Q: The target is the response regulatory domain of the transcriptional regulatory protein BtsR from Salmonella typhimurium: KVLIVDDEPLARENLRILLQGQDDIEIVGECANAVEAIGAVHKLRPDVLFLDIQMPRISGLEMVGMLDPEHRPYIVFLTAFDEYAIKAFEEHAFDYLLKPIEEKRLEKTLHRLR

The starting minibinder is: MNEFDRGLKGEDREYYREVKRRKRELVEELKRAKNKREVDRIADRIERLFVKFIKYFGGMKDKKFRAKLYEEMADVDEVLEVQRRFANQ

This is the structural model for those sequences.
């Protein structure tokens, strides 16, 4: 089960399309901000969270610290900037992906989740 | 009343009651929204209210606060789902 969190509708659409090509992936929801995502993680109990770092008001990095440790999904950060890669490791993320997301790079992340 | 409510005192208790009051007002406005633009505007105001609420109580570090937050969110989510469906017609 996968939850997509990104404040940009086009970015969510692009990732949705790439993930829909994978038979073993179910997209259980999409969120435009951290508040929606916090509630959705609790309600939907996703296995994997694709999480944009650059979100207004509550960033993806701040949001990870706000998740219930008992229901914390695997976190794959989405970022436009390499410097966030260091921060993602400090937050114990599973992986990170540079935007625009490339199919081959996404496939490597998905293989590791399997 | 859960354990989070029992531990609230003074300014914190007053703030939480104001958050609940404002949430109820925004939910009622949401139920009366006539189009997608109004739904989106009210949803944004609700998001801002919850951001302030989360930050006031020190984020999600407190398990009792998290439980209360999820409870307050659930009411909003139900109404928002219905109104977004309606507005898309």
């Amino acid at each position: 089960k996968v939850l997509i969190v990104d404040d940009e509708p086009l970015a969510r659409e692009n990732l949705r399309i790439l993930l829909q090509g994978q038979d073993d992936i179910e997209i259980v929801g999409e969120c435009a901000n951290a508040v929606e995502a916090i509630g959705a993680v609790h309600k939907l109990r996703p296995d994997v969270l694709f999480l944009d770092i650059q979100m207004p008001r509550i960033s993806g990095l701040e949001m990870v610290g706000m998740l219930d440790p008992e229901h914390r999904p695997y976190i794959v950060f989405l970022t436009a900037f390499d410097e966030y890669a260091i921060k993602a490791f400090e937050e114990h993320a599973f992986d990170y992906l540079l935007k625009p997301i490339e199919e081959k790079r996404l496939e490597k992340t998905l293989h590791r989740l399997r | 009343m859960n354990e989070f409510d029992r531990g609230l005192k003074g300014e914190d208790r007053e703030y939480y009651r104001e958050v609940k009051r404002r949430k109820r007002e925004l939910v009622e406005e949401l139920k009366r929204a006539k189009n997608k633009r109004e739904v989106d505007r009210i949803a944004d105001r609700i998001e801002r209210l919850f951001v302030k609420f989360i930050k006031y109580f020190g984020g999600m570090k407190d398990k009792k606060f998290r439980a209360k937050l999820y409870e307050e969110m659930a009411d909003v989510d139900e109404v928002l789902e219905v109104q977004r469906r309606f507005a898309n017609q």

A: All structures and binding outcomes here are computed predictions, not measurements.

Q: Is the F50Y variant predicted to be worse at binding than the starting design?

A: Yes, worse, so the start remains the running best. Binder Phe50, in helix 3, rests against target Val35, while the variant has no reliable pose. The added hydroxyl may be poorly suited to that nonpolar contact.

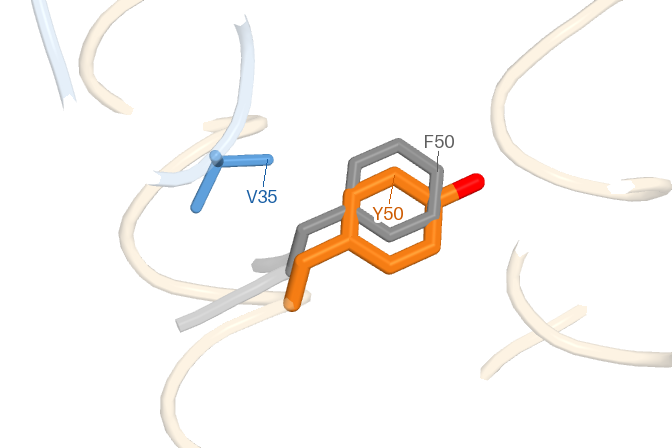
F50Y beside target Val35, with the old side chain gray, the new one orange and the target residue blue. Dashes in these pictures mark polar contacts in a single prediction; the text counts only contacts that most of the models share.

Q: In what direction, if any, would I46L, R48S and Y70W move predicted binding?

A: Sharply downward. In the running best, binder Ile46 has no steady partner, Arg48 lies against target Arg57, and Tyr70 meets target His42. The variant cannot be placed confidently. Tryptophan may be too bulky, but the substitutions' effects cannot be separated.

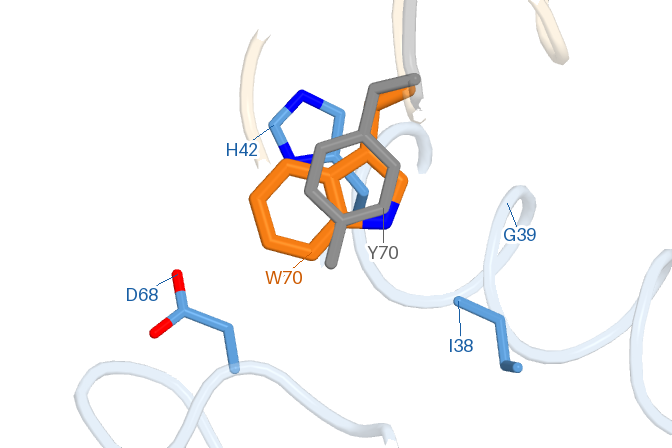
Y70W with target Ile38, Gly39, His42 and Asp68.

Q: Does the variant with D44E, R48V and Y70N weaken or strengthen the modelled association?

A: It weakens it greatly, leaving no dependable pose. Binder Asp44 normally forms a salt bridge with target Arg57. Lengthening that acid could disturb the pairing, though losing the binder's Arg48 or its Tyr70 ring could matter as much.

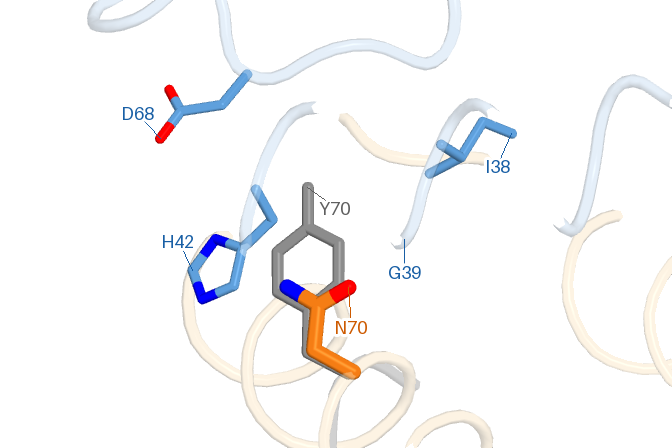
Y70N with target Ile38, Gly39, His42 and Asp68.

Q: Would the Q83I variant be expected to bind less well than the running best?

A: Yes, weaker binding is predicted. Binder Gln83, in helix 5, has no steady contact with the target, and the variant's placement is uncertain, so the contacts do not explain this.

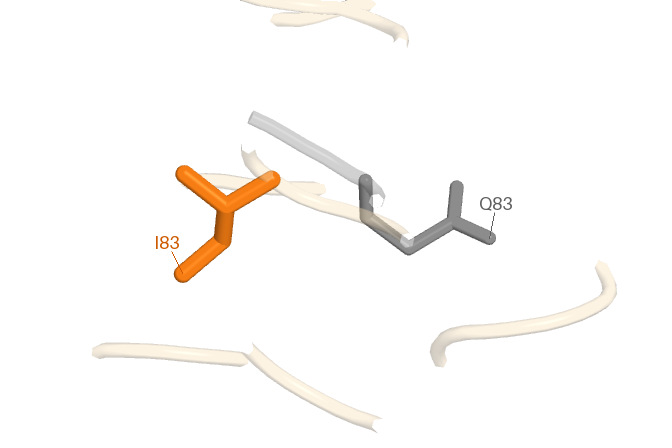
Q83I laid onto the earlier design's pose, with no target residue close enough to draw.

Q: Would F50L make the binder better?

A: Probably, yes: it is predicted to be far better and becomes the running best. Leucine keeps the contact with target Val35, and the pose shifts. Binder Ile54 gains packing against target Ile58, Lys64 a salt bridge to target Glu70, and Arg66 a hydrogen bond to the backbone of target Gly65.

In exchange, binder Arg66 loses its salt bridge to target Asp68, while binder Glu47 and Met60 leave target Val35 and Met66, respectively. Given the tyrosine result, a smaller nonpolar side chain seems to let the helices settle more favorably.

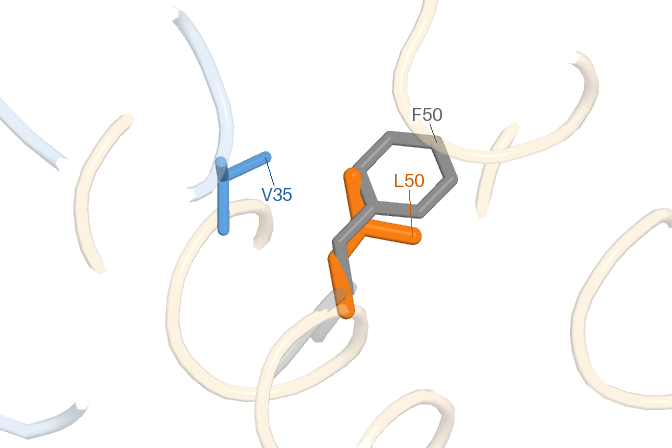
F50L with target Val35.

Q: Is the variant with Y70A, E71L and A74L predicted to bind more tightly or more loosely than the running best?

A: Much more loosely, by prediction. In the shifted pose, these helix 4 residues all touch the target: Tyr70 meets target Met66, Glu71 hydrogen-bonds to target His42, and Ala74 sits against target Ile38. No convincing pose emerges for the variant. Removing the ring may leave a gap, while leucine at 74 may crowd the interface.

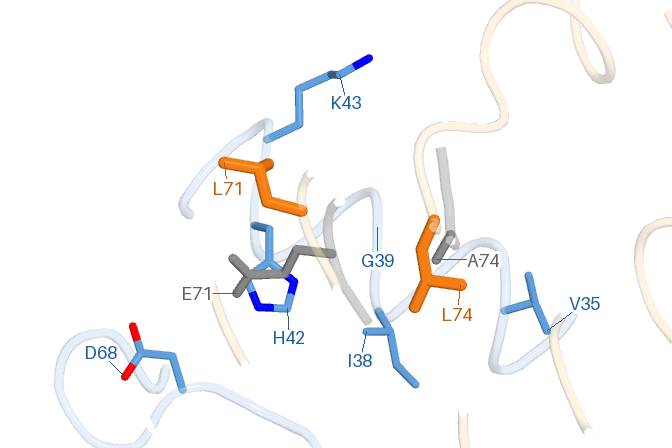
E71L and A74L with target Val35, Ile38, Gly39, His42, Lys43 and Asp68.

Q: Is the variant with D44Y, E47S and K55W computed to bind worse than the running best?

A: Yes, far worse. All three original helix 3 residues hold target Arg57: Asp44 and Glu47 through salt bridges, Lys55 through a hydrogen bond to its backbone. The variant has no trustworthy pose. Losing both acids is a plausible cause, although the tryptophan may contribute.

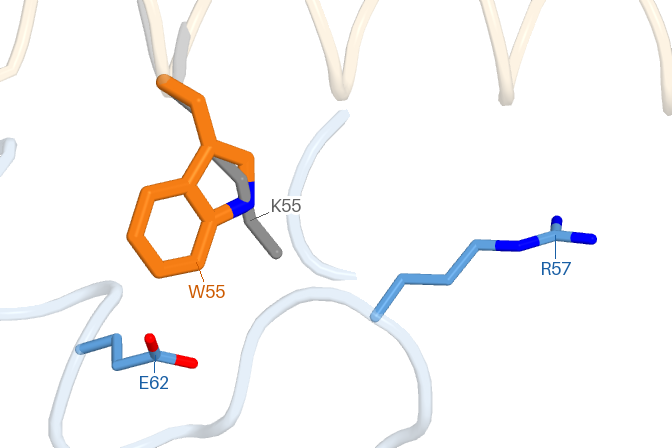
K55W laid onto the earlier design's pose, with target Arg57 and Glu62.

Q: In what direction, if any, would L80K move binding?

A: Predicted binding stays about level, so Leu80 is retained. This helix 5 leucine lies against target Glu36. Lysine keeps that contact and adds a salt bridge to it, plus a hydrogen bond to the backbone of target Glu30. The cost of desolvating and ordering a lysine may offset those gains.

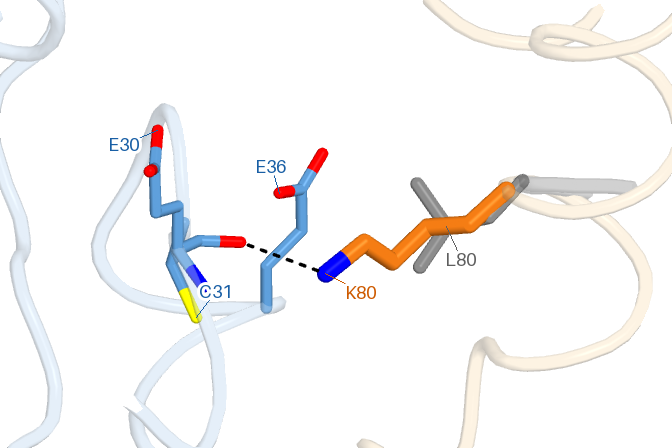
L80K with target Glu30, Cys31 and Glu36.

Q: Does K63Y weaken or strengthen the association?

A: It weakens it in the prediction. Binder Lys63, in helix 4, has no steady partner in the running best, whereas tyrosine leans on target Pro69. That added contact does not account for the decline.

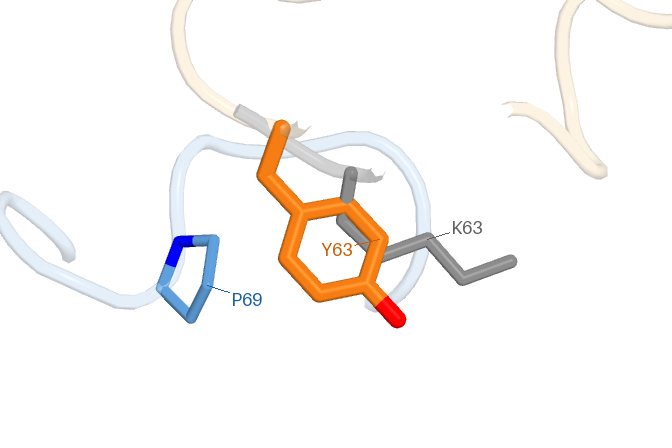
K63Y with target Pro69.

Q: Would the D75E variant be predicted to bind less well than the running best?

A: Yes, much weaker binding is expected. Binder Asp75, in the loop between helices 4 and 5, forms a salt bridge with target Lys43. Glutamate preserves the charge, yet the variant cannot be positioned reliably. This suggests that aspartate's shorter reach matters, either for the pairing or for the loop's shape.

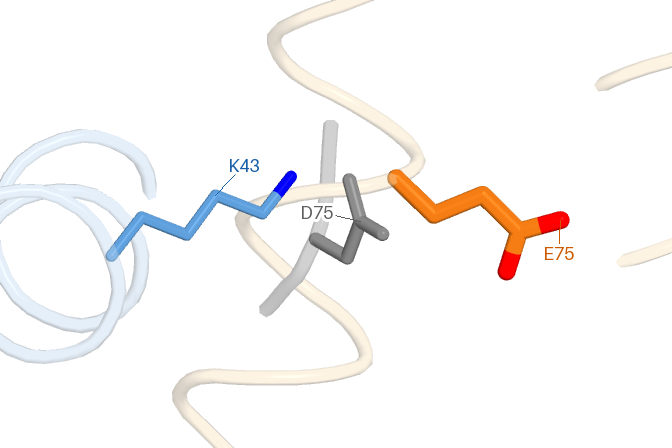
D75E laid onto the earlier design's pose, with target Lys43.

Q: Would D5E, R48E and E71A together make the binder better?

A: Probably, yes. The prediction improves, and all three join F50L in the running best. Binder position 5, in helix 1, has no steady target contact either way. Arg48 sits close to the like-charged target Arg57, which Glu48 only grazes. Ala71 still touches target His42 but gives up the hydrogen bond, and binder Asp77 loses its packing against target Lys43. Relief of charge repulsion is conceivable, but this variant isolates no cause.

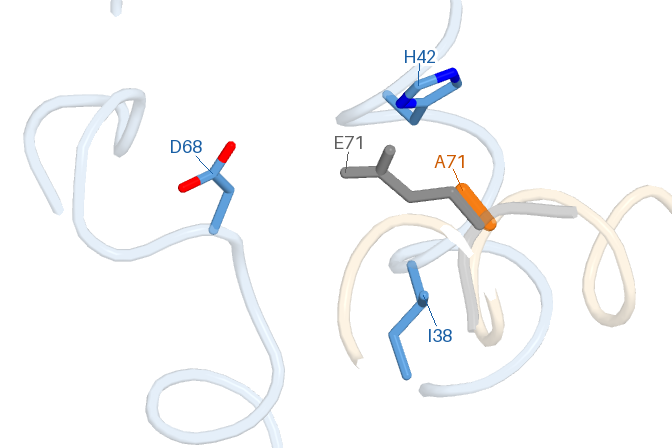
E71A with target Ile38, His42 and Asp68.

Q: With E48R alone, is binding expected to be tighter or looser than in the running best?

A: Neither; it is expected to bind about as well, and Glu48 stays. The restored arginine again lies against target Arg57, where packing may offset repulsion. The preceding gain therefore probably owes more to E71A or D5E, and of those only position 71 touches the target.

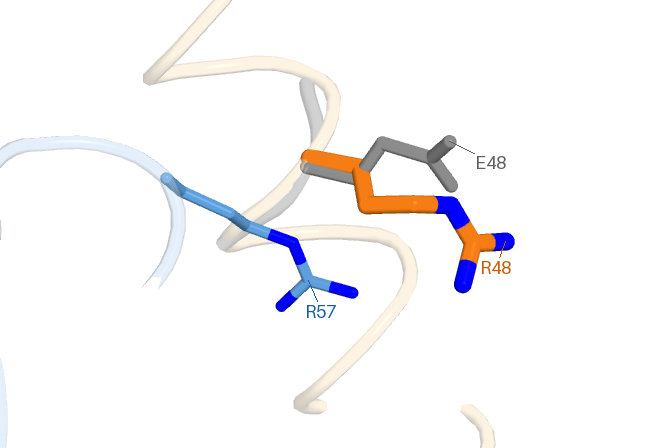
E48R with target Arg57.

Q: Is the variant with K63W, R66I and A74H predicted to bind worse than the running best?

A: Yes, far worse. In helix 4 of the running best, Lys63 now touches target Pro69, Arg66 bonds to the backbone of target Gly65, and Ala74 nestles against target Val35 and Ile38. The variant lacks a credible pose. Isoleucine cannot offer a side-chain hydrogen bond, and either new ring might clash, but no single substitution can be blamed.

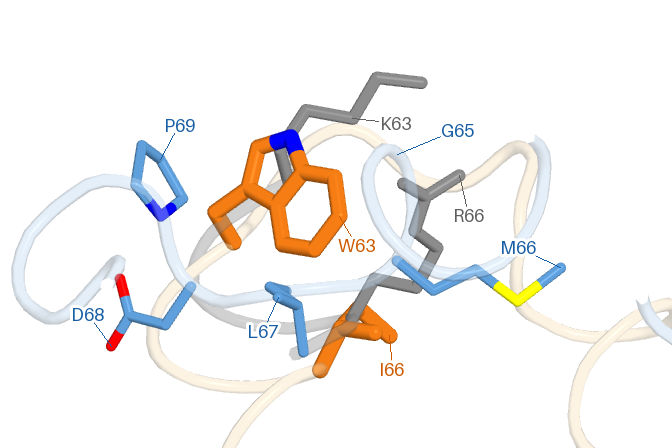
K63W and R66I with target Gly65, Met66, Leu67, Asp68 and Pro69.

Q: In what direction, if any, would L50P, K55H and V76D move modelled binding?

A: Steeply downward, with no settled pose. Proline may distort helix 3 where Leu50 meets target Val35, and histidine may not reach the backbone of target Arg57 as Lys55 does. Binder Val76, in helix 5, rests on target Glu36, which could repel an aspartate.

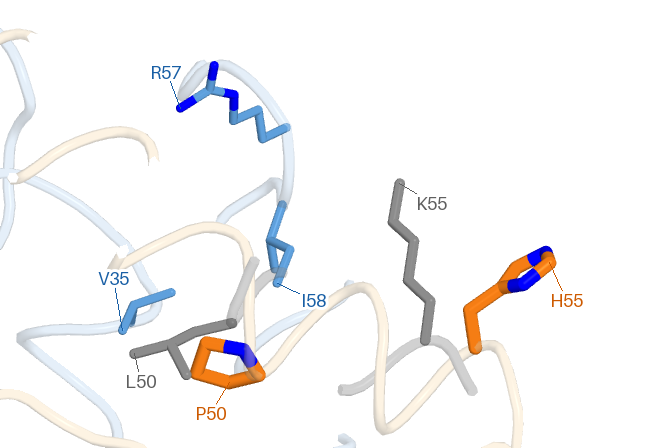
K55H and L50P laid onto the earlier design's pose, with target Val35, Arg57 and Ile58.

Q: Does Q83Y weaken or strengthen the association?

A: It is predicted to weaken it greatly. Binder Gln83 just brushes target Glu36, and tyrosine finds no steady partner. Elsewhere, binder Asp75 loses its salt bridge to target Lys43, and binder Leu80 leaves target Glu36. Since isoleucine also fares poorly here, glutamine may help indirectly, perhaps by keeping helix 5 in position.

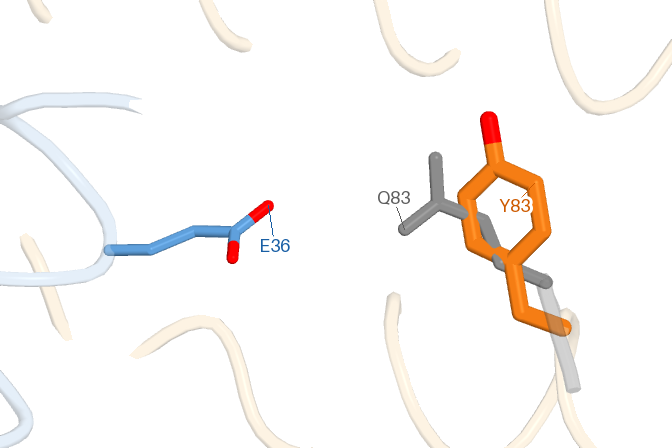
Q83Y with target Glu36.

Q: Would the variant with E48R, K55R and A71G be expected to bind less well than the running best?

A: No, better binding is predicted, and all three are carried forward. Binder Arg55 keeps lysine's hydrogen bond to the backbone of target Arg57 and adds a salt bridge with target Glu62. Arg48 returns to the side of target Arg57. Where Ala71 presses on target His42, Gly71 only skims target Ile38, Gly39 and His42. Binder Glu47 also regains contact with target Val35.

E48R alone makes little difference, so the new salt bridge or the room left by glycine may be responsible, though neither is isolated.

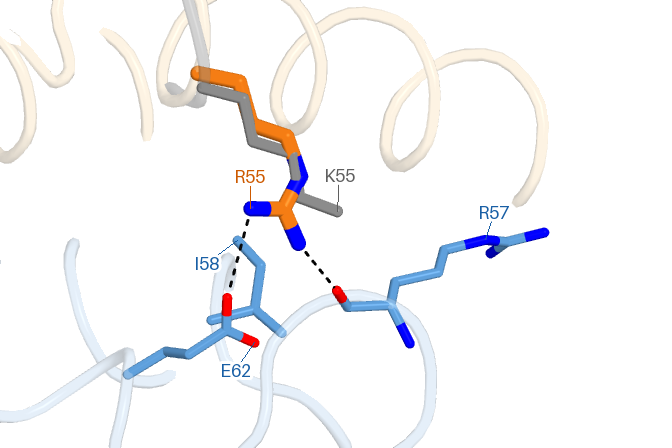
K55R with target Arg57, Ile58 and Glu62.

Q: Which design is best overall?

A: That last variant, which is predicted to bind far better than the start and has a confidently modelled interface. It carries D5E, F50L, K55R and E71G: MNEFERGLKGEDREYYREVKRRKRELVEELKRAKNKREVDRIADRIERLLVKFIRYFGGMKDKKFRAKLYGEMADVDEVLEVQRRFANQ

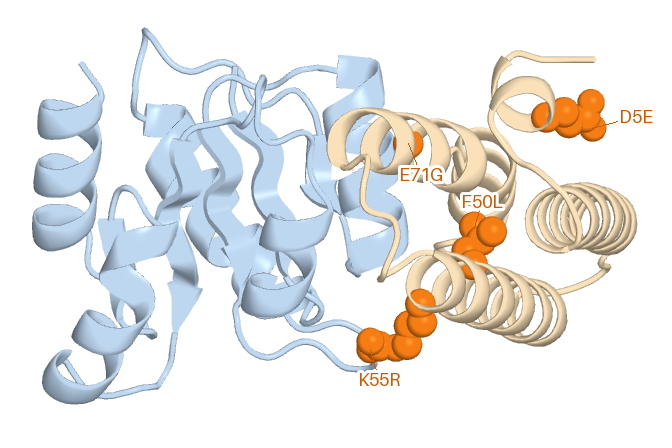
The whole final complex, with the target pale blue, the binder pale orange and side chains that differ from the start as orange spheres.

Q: What does this target want from a binder?

A: On binder helix 3, the predictions favor acids at 44 and 47 to pair with target Arg57, and a long basic residue at 55 to reach its backbone, with arginine also reaching target Glu62. Nonpolar Leu50, Val51 and Ile54 cover target Val35, Ile58 and Met66. Leucine at 50 is the clearest single preference, while position 48 accepts either arginine or glutamate.

On helix 4, the favored design places Tyr70 against target Met66, Lys64 by target Glu70, Arg66 at the backbone of target Gly65, and small residues at 71 and 74, although none of these is tested alone. Further along, the predictions favor the short acid Asp75 facing target Lys43, and glutamine at 83.

They disfavor aromatic rings at binder position 50, tyrosine at 63, glutamate at 75, and isoleucine or tyrosine at 83. Combinations that remove the acids around target Arg57, replace binder Tyr70 or enlarge binder Ala74 also fare badly. An extra contact alone, as with L80K or K63Y, is no assurance of better predicted binding.